# Side-chain swaps in an antibody Fv against a DUF956 family protein

The starting design was an antibody Fv modelled against the strands and adjoining loops of a DUF956 family protein from Atopobiaceae. All structures and binding outcomes here were computed, and none was tested by experiment.

Target, possibly one domain of the protein: MIAPRTSRALNAQTELTTRGNLLQGPLPRPGTWELGETGIDFVPEDPARGRTQVRWEDVDEVRCDIVREHVRSLTVETVTGERAVMIAADSLGVLRTIAAHVGRDRLVDVNAAG

Starting design: VH: QVQLQESGPGLVKPSETLSLTCTVSGFSDYLYSWHWVRQAPGKGLEWLGVIFLSGVTFYNTPFTSRLTISVDTSKNQFSLKLSSVTAADTAVYYCARYESDAFDHWGQGTLVTVSS VL: EIVLTQSPDFQSVTPKEKVTITCRASQSVSSYLHWYQQKPDQSPKLLIKHASTLESGIPSRFSGSGSGTDFTLTINSLEAEDAATYYCQQSYDGPLTFGQGTKLEIK

Here is the predicted structure of the unmutated complex.
Amino acid sequence: MIAPRTSRALNAQTELTTRGNLLQGPLPRPGTWELGETGIDFVPEDPARGRTQVRWEDVDEVRCDIVREHVRSLTVETVTGERAVMIAADSLGVLRTIAAHVGRDRLVDVNAAG
Amino acid sequence: QVQLQESGPGLVKPSETLSLTCTVSGFSDYLYSWHWVRQAPGKGLEWLGVIFLSGVTFYNTPFTSRLTISVDTSKNQFSLKLSSVTAADTAVYYCARYESDAFDHWGQGTLVTVSS
Amino acid sequence: EIVLTQSPDFQSVTPKEKVTITCRASQSVSSYLHWYQQKPDQSPKLLIKHASTLESGIPSRFSGSGSGTDFTLTINSLEAEDAATYYCQQSYDGPLTFGQGTKLEIK
């Protein structure tokens, strides 16, 4: 689980903004996903929580839970082994934006039998 | 304002599967999560599990082997199946919407009795 | 699992009195503690979110306070319609858990 670290925005230019949840086990943490030139930035609805941020260069693997072309969740794993589980209203837009930045070879469809 | 309504058989035999459906007025906001909570007669509230419209589910630990929650967005419904029921599963079953850390809307509740 | 213990289990109260119900968490839940009212034969109704935020449409005689492990629901000048069972619920860590309930009756 990537720990919240700052209130400062990660991206100077945002390419995609969508509502969604950062999952903490069964607990959905509501907020806004901002994806841009530098990385993935989760802005929590609760102002007492800090942002959760992943730079594109720190992404090791993205596990995609896809059923019949529907993305149920995305798990971003960093090079240090930390994970962020994403649910997003524009889940296809999020997937495409991630693929454009990290390359499709880092994406794994967990339901595609291996 | 969302509305939720539980439906299903009120009587289930021991060892059989309890099956309920919650009809919601709309799944327009993808970010809410949809829960089942039950209350045995004269007892407190017990959280059973959650489904997100994405299809992701989580179940409370005692129910992981017996509980299945599913969603059908084209019908505005999510459902509960609880297998191998006993008299301990007799309860009022509620469906509820989760928004910003709390259950802001509840169904009316339906009593399910497990009896021979 | 976070256990929420409410006190008292039951209280018989006179109209217009101030009523205080407590909820103690087995570990800190920060401010992720919420209160519900359940009248007889009705579904629960959210009263207070995040310890102290009153939900829209809830009378101002209801208030909440606390953080960490100790939380209080206060009903200032109780009305007859407030006869119900009250539950706290935490959303700090899964699984989601409720207190055992506090039943209020009118004398």

Residues are numbered sequentially along each chain, with the binder's marked VH or VL. Aromatic VH side chains lay against a largely nonpolar target patch formed by Leu23, Pro26, Pro28 and Ile87. Around it, VH Asp29 and VH Asp101 formed salt bridges with target Arg19 and Arg29, respectively, while VL contributed several hydrogen bonds.

## Round 1: VH Asp29

The first swap put phenylalanine in place of VH Asp29, the partner of target Arg19. Predicted affinity fell sharply, and the start remained the working design. The variant could not be placed reliably on the target, though losing the charge pair was a plausible cause of the drop.

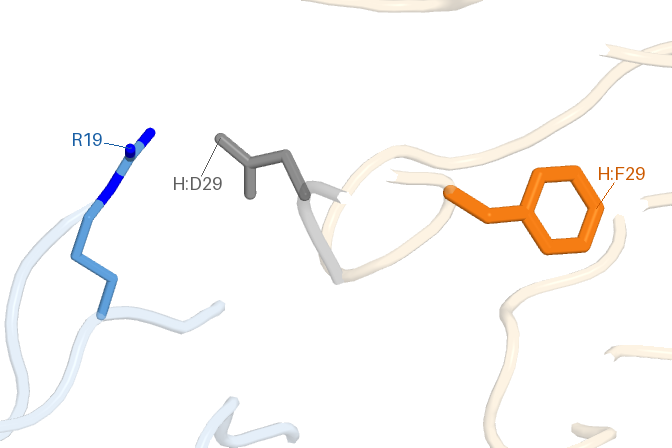
Phenylalanine (orange) in place of VH Asp29 (gray) is shown with target Arg19 (blue), the variant laid onto the earlier design's pose. These views use one predicted model apiece and draw its polar contacts as dashes; the description keeps to bonds found in a majority of the models.

## Round 2: VH Phe52

Glutamine was tried in place of VH Phe52, whose ring rested against target Leu23, Pro28 and Ile87. The swap was expected to hurt and was dropped. No dependable pose emerged, but a flexible, polar amide probably suited these nonpolar neighbours poorly.

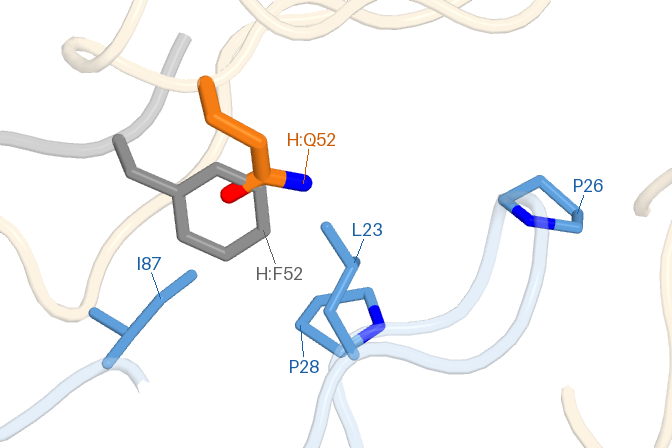
Glutamine in place of VH Phe52 is shown with target Leu23, Pro26, Pro28 and Ile87.

## Round 3: VH Tyr30

Isoleucine went in place of VH Tyr30, which had hydrogen-bonded to target His70 and touched Ala88 and Ala89. Predicted affinity rose greatly, and this became the working design.

VH Ile30 nestled against target Ile87 and Ala89 and made a backbone hydrogen bond to target Asn21, while VH Ser54 gained one to target His70. The compact, branched side chain likely fitted this nonpolar spot better than a long phenol, letting nearby backbone settle.

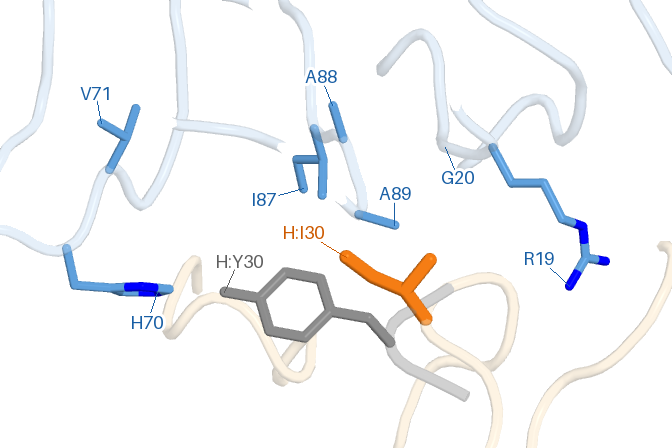
Isoleucine in place of VH Tyr30 is shown with target residues including His70, Ile87, Ala88 and Ala89.

## Round 4: VH Tyr98

This round put phenylalanine in place of VH Tyr98, which lay against target Pro28. The swap was predicted to boost binding and was kept. The new ring touched the same proline, so the contacts did not explain the gain. Perhaps the hydroxyl had been shielded from water without a good partner.

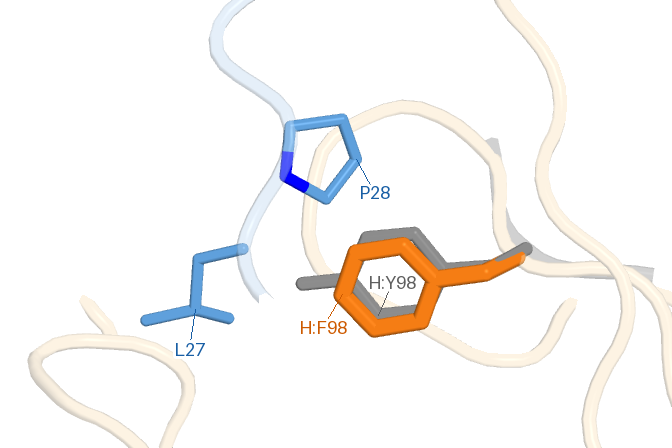
Phenylalanine in place of VH Tyr98 is shown with target Leu27 and Pro28.

## Round 5: VH Phe58

Histidine was tried in place of VH Phe58, which covered target Leu23, Gly25 and Pro26. The variant was expected to be a much weaker binder and was set aside. Histidine still touched target Gly25 and Pro26, though not Leu23, and hydrogen-bonded to the Gly25 backbone. Despite that bond, its smaller, more polar ring probably made a poorer cover for this loop.

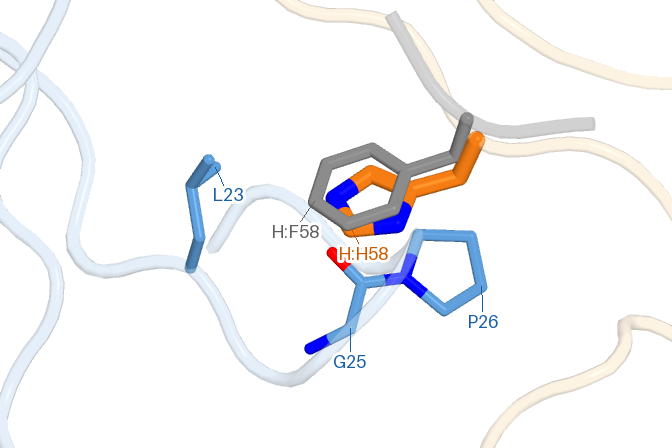
Histidine in place of VH Phe58 is shown with target Leu23, Gly25 and Pro26.

## Round 6: VH Glu99

Tyrosine went in place of VH Glu99, which had no consistent contact in the working design but had sat near target Glu45 at the start. Predicted affinity was much higher, and the swap was carried forward.

VH Tyr99 leaned on target Pro30 and hydrogen-bonded to Glu45, and VH Leu31 recovered a backbone hydrogen bond to target Asn21 present at the start. The likely benefit was trading possible charge repulsion for a hydrogen-bond donor and a ring that could meet the proline.

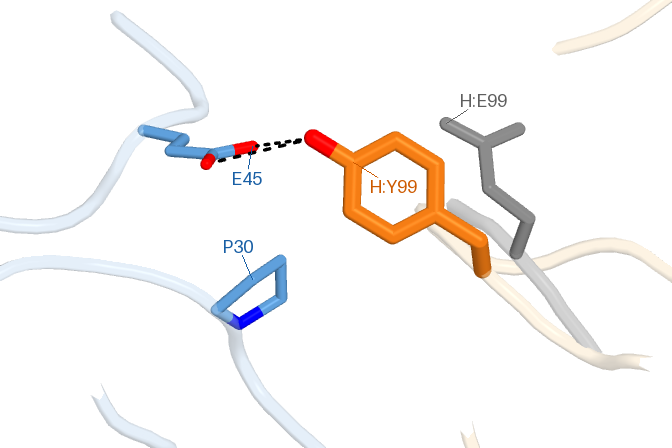
Tyrosine in place of VH Glu99 is shown with target Pro30 and Glu45.

## Round 7: VL Tyr92

The next swap put aspartate in place of VL Tyr92, whose backbone hydrogen-bonded to target Gln24 and Arg29. Predicted affinity was essentially unchanged, so tyrosine stayed. Both bonds survived, presumably because main-chain contacts depended little on the side chain attached.

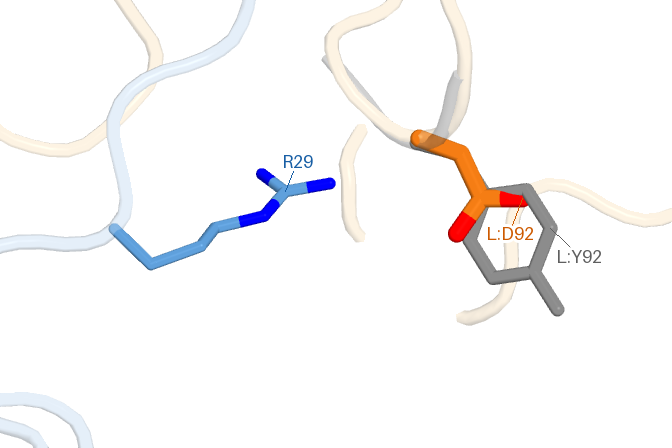
Aspartate in place of VL Tyr92 is shown with target Arg29.

## Round 8: VH Phe58

Tryptophan was tried in place of VH Phe58, the ring over target Leu23, Gly25 and Pro26. It was expected neither to help nor to hurt, and was not adopted. Its contacts matched those of histidine, including the bond to the target Gly25 backbone. Their different outcomes suggested that a broad, hydrophobic ring mattered more than that bond.

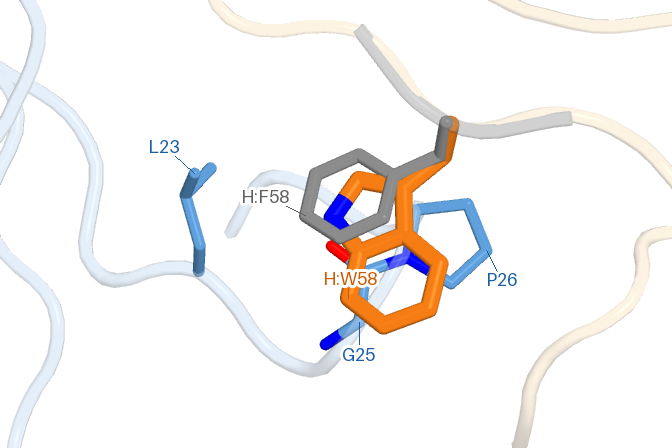
Tryptophan in place of VH Phe58 is shown with target Leu23, Gly25 and Pro26.

## Round 9: VH Ile30

Glycine went in place of VH Ile30, which sat against target Ile87 and Ala89. This was predicted to diminish binding severely, and isoleucine was retained. Glycine only grazed target Ile87, and hydrogen bonds vanished between VH Ser54 and target His70 and between VL Asp93 and target Gln24. Removing the side chain probably left a gap and loosened the loop.

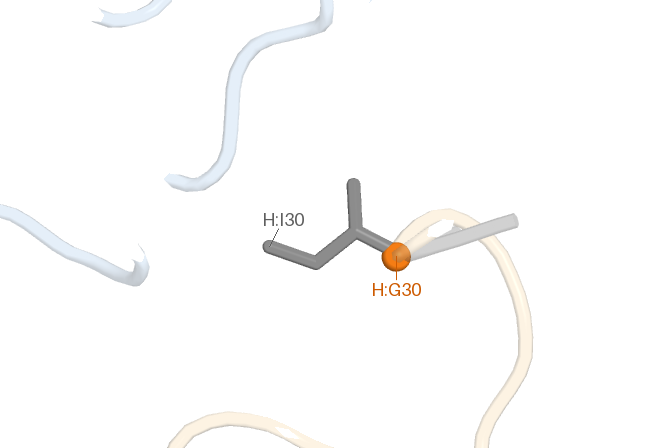
Glycine in place of VH Ile30 is shown with the old binder laid onto the new pose and no target residue near enough to draw.

## Round 10: VH Phe52

This round put tryptophan in place of VH Phe52, among target Leu23, Pro28 and Ile87. Predicted affinity fell steeply, leaving the working design as it was.

Tryptophan kept those neighbours and added target Pro26, and VH Asp101 gained a salt bridge to target Arg49. However, VH Phe58 left target Leu23, and VH Leu31 and VL Tyr92 lost their backbone bonds to target Asn21 and Gln24, respectively. The bulkier ring may have pushed the surrounding interface out of register.

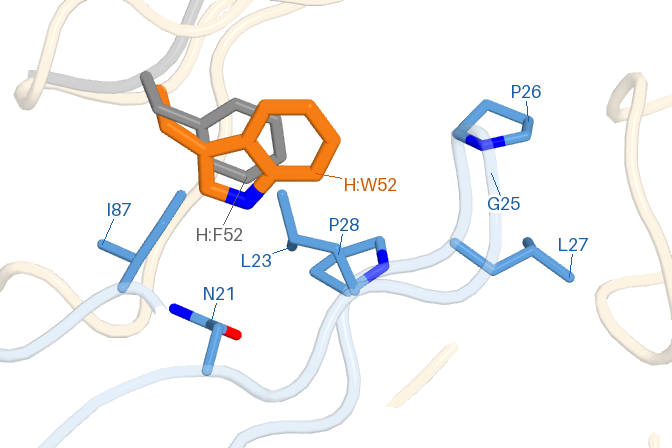
Tryptophan in place of VH Phe52 is shown with target residues including Leu23, Pro26, Pro28 and Ile87.

## Round 11: VH Phe98

Arginine was tried in place of VH Phe98, the ring against target Pro28. The result was expected to be a far weaker binder and was discarded. Its pose was too uncertain to read contacts from, but placing a charge against nonpolar surface was probably costly.

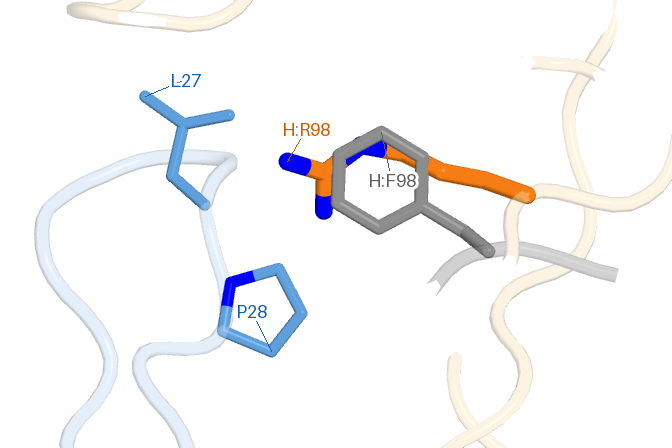
Arginine in place of VH Phe98 is shown with target Leu27 and Pro28.

## Round 12: VL Gly94

Arginine went in place of VL Gly94, which only brushed target Pro26 and Leu27. Predicted affinity was lower, so glycine stayed. Arginine pressed against target Pro26, and VH Asp101 paired with target Arg49. These added contacts did not explain the decline, though a long, charged side chain may have been awkward to accommodate there.

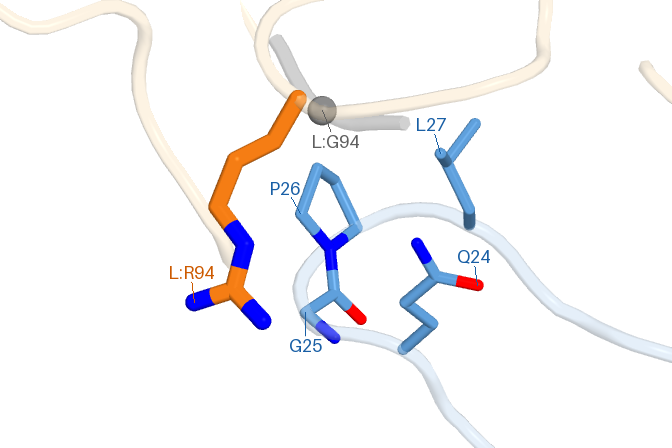
Arginine in place of VL Gly94 is shown with target Gln24, Gly25, Pro26 and Leu27.

## Round 13: VH Tyr99

This swap put phenylalanine in place of VH Tyr99, which touched target Pro30 and hydrogen-bonded to Glu45. It was expected to hurt and was not kept. The ring still met target Pro30, but the Glu45 bond was gone. Links gained from VH Ile30 to target Asn21 and from VH Asp101 to target Arg49 apparently did not compensate, suggesting that the hydroxyl itself contributed.

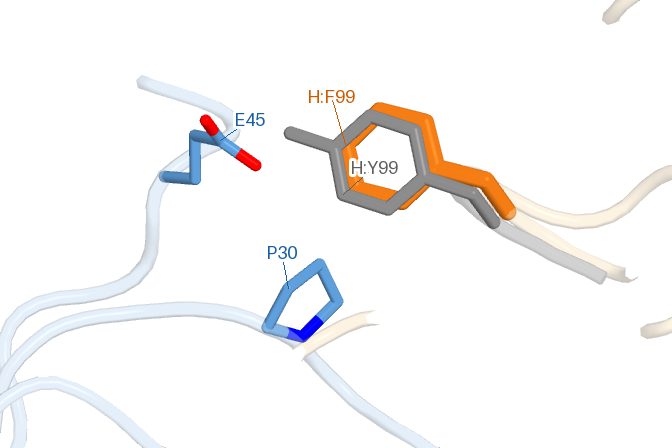
Phenylalanine in place of VH Tyr99 is shown with target Pro30 and Glu45.

## Round 14: VH Phe58

Alanine was tried in place of VH Phe58, which spanned target Leu23, Gly25 and Pro26. Predicted affinity was far lower, and the swap was rejected. Alanine reached only target Pro26, which VH Val50 no longer touched. VH Leu31 and VL Asp93 lost hydrogen bonds, while VH Ile30 gained one and VH Asp101 added a salt bridge. A methyl group was probably too small to support the target loop.

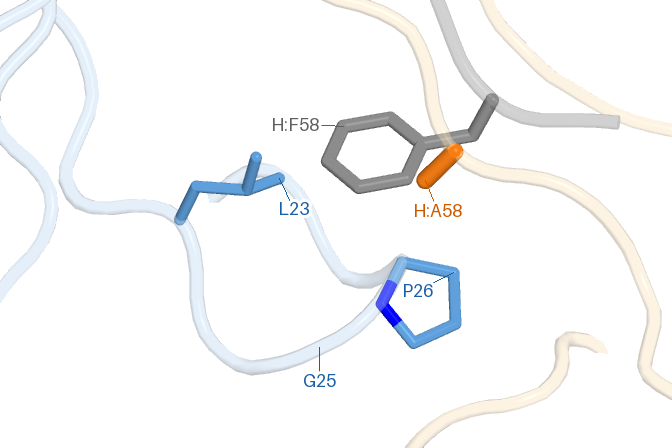
Alanine in place of VH Phe58 is shown with target Leu23, Gly25 and Pro26.

## Round 15: VH Phe58

Tyrosine went in place of VH Phe58, again beside target Leu23, Gly25 and Pro26. Predicted affinity held about level, and phenylalanine remained. Like tryptophan, tyrosine covered target Gly25 and Pro26 without Leu23, implying that a large aromatic face on the loop was enough.

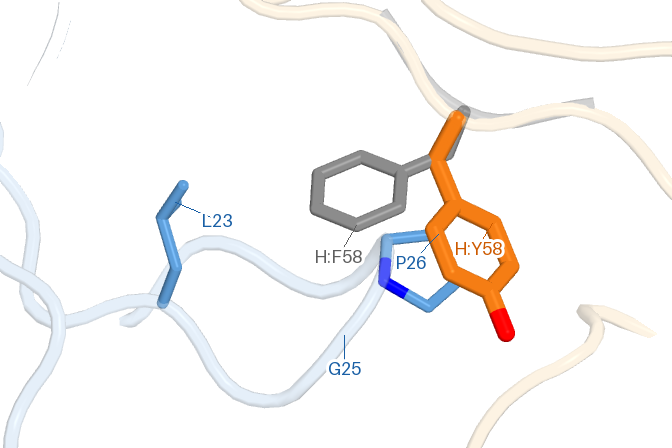
Tyrosine in place of VH Phe58 is shown with target Leu23, Gly25 and Pro26.

## What the predictions favored

The best design came from round 6 and combined VH Ile30, VH Phe98 and VH Tyr99. It was expected to be a much stronger binder than the start, and its interface was modelled with confidence.

Final design: VH: QVQLQESGPGLVKPSETLSLTCTVSGFSDILYSWHWVRQAPGKGLEWLGVIFLSGVTFYNTPFTSRLTISVDTSKNQFSLKLSSVTAADTAVYYCARFYSDAFDHWGQGTLVTVSS VL: EIVLTQSPDFQSVTPKEKVTITCRASQSVSSYLHWYQQKPDQSPKLLIKHASTLESGIPSRFSGSGSGTDFTLTINSLEAEDAATYYCQQSYDGPLTFGQGTKLEIK

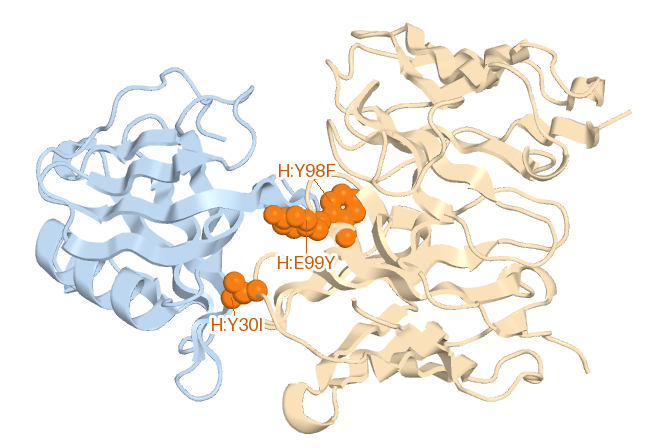
The final complex is shown with the target pale blue, the binder pale orange and the side chains changed from the start as orange spheres.

The predictions favored nonpolar side chains sized to their sites: isoleucine at VH 30 against target Ile87 and Ala89, and phenylalanine at VH 52 and VH 98 around target Pro28. VH 58 accepted phenylalanine, tyrosine or tryptophan over target Gly25 and Pro26. Among polar contacts, they favored aspartate at VH 29 for target Arg19 and tyrosine at VH 99 for target Glu45. VL 92, which bonded through its backbone, tolerated aspartate.

They disfavored glutamine or tryptophan at VH 52, arginine at VH 98 or VL 94, glutamate at VH 99, glycine or tyrosine at VH 30, and histidine or alanine at VH 58. Extra contacts alone were a poor guide to predicted affinity, which seemed to depend more on matching each site's size and polarity.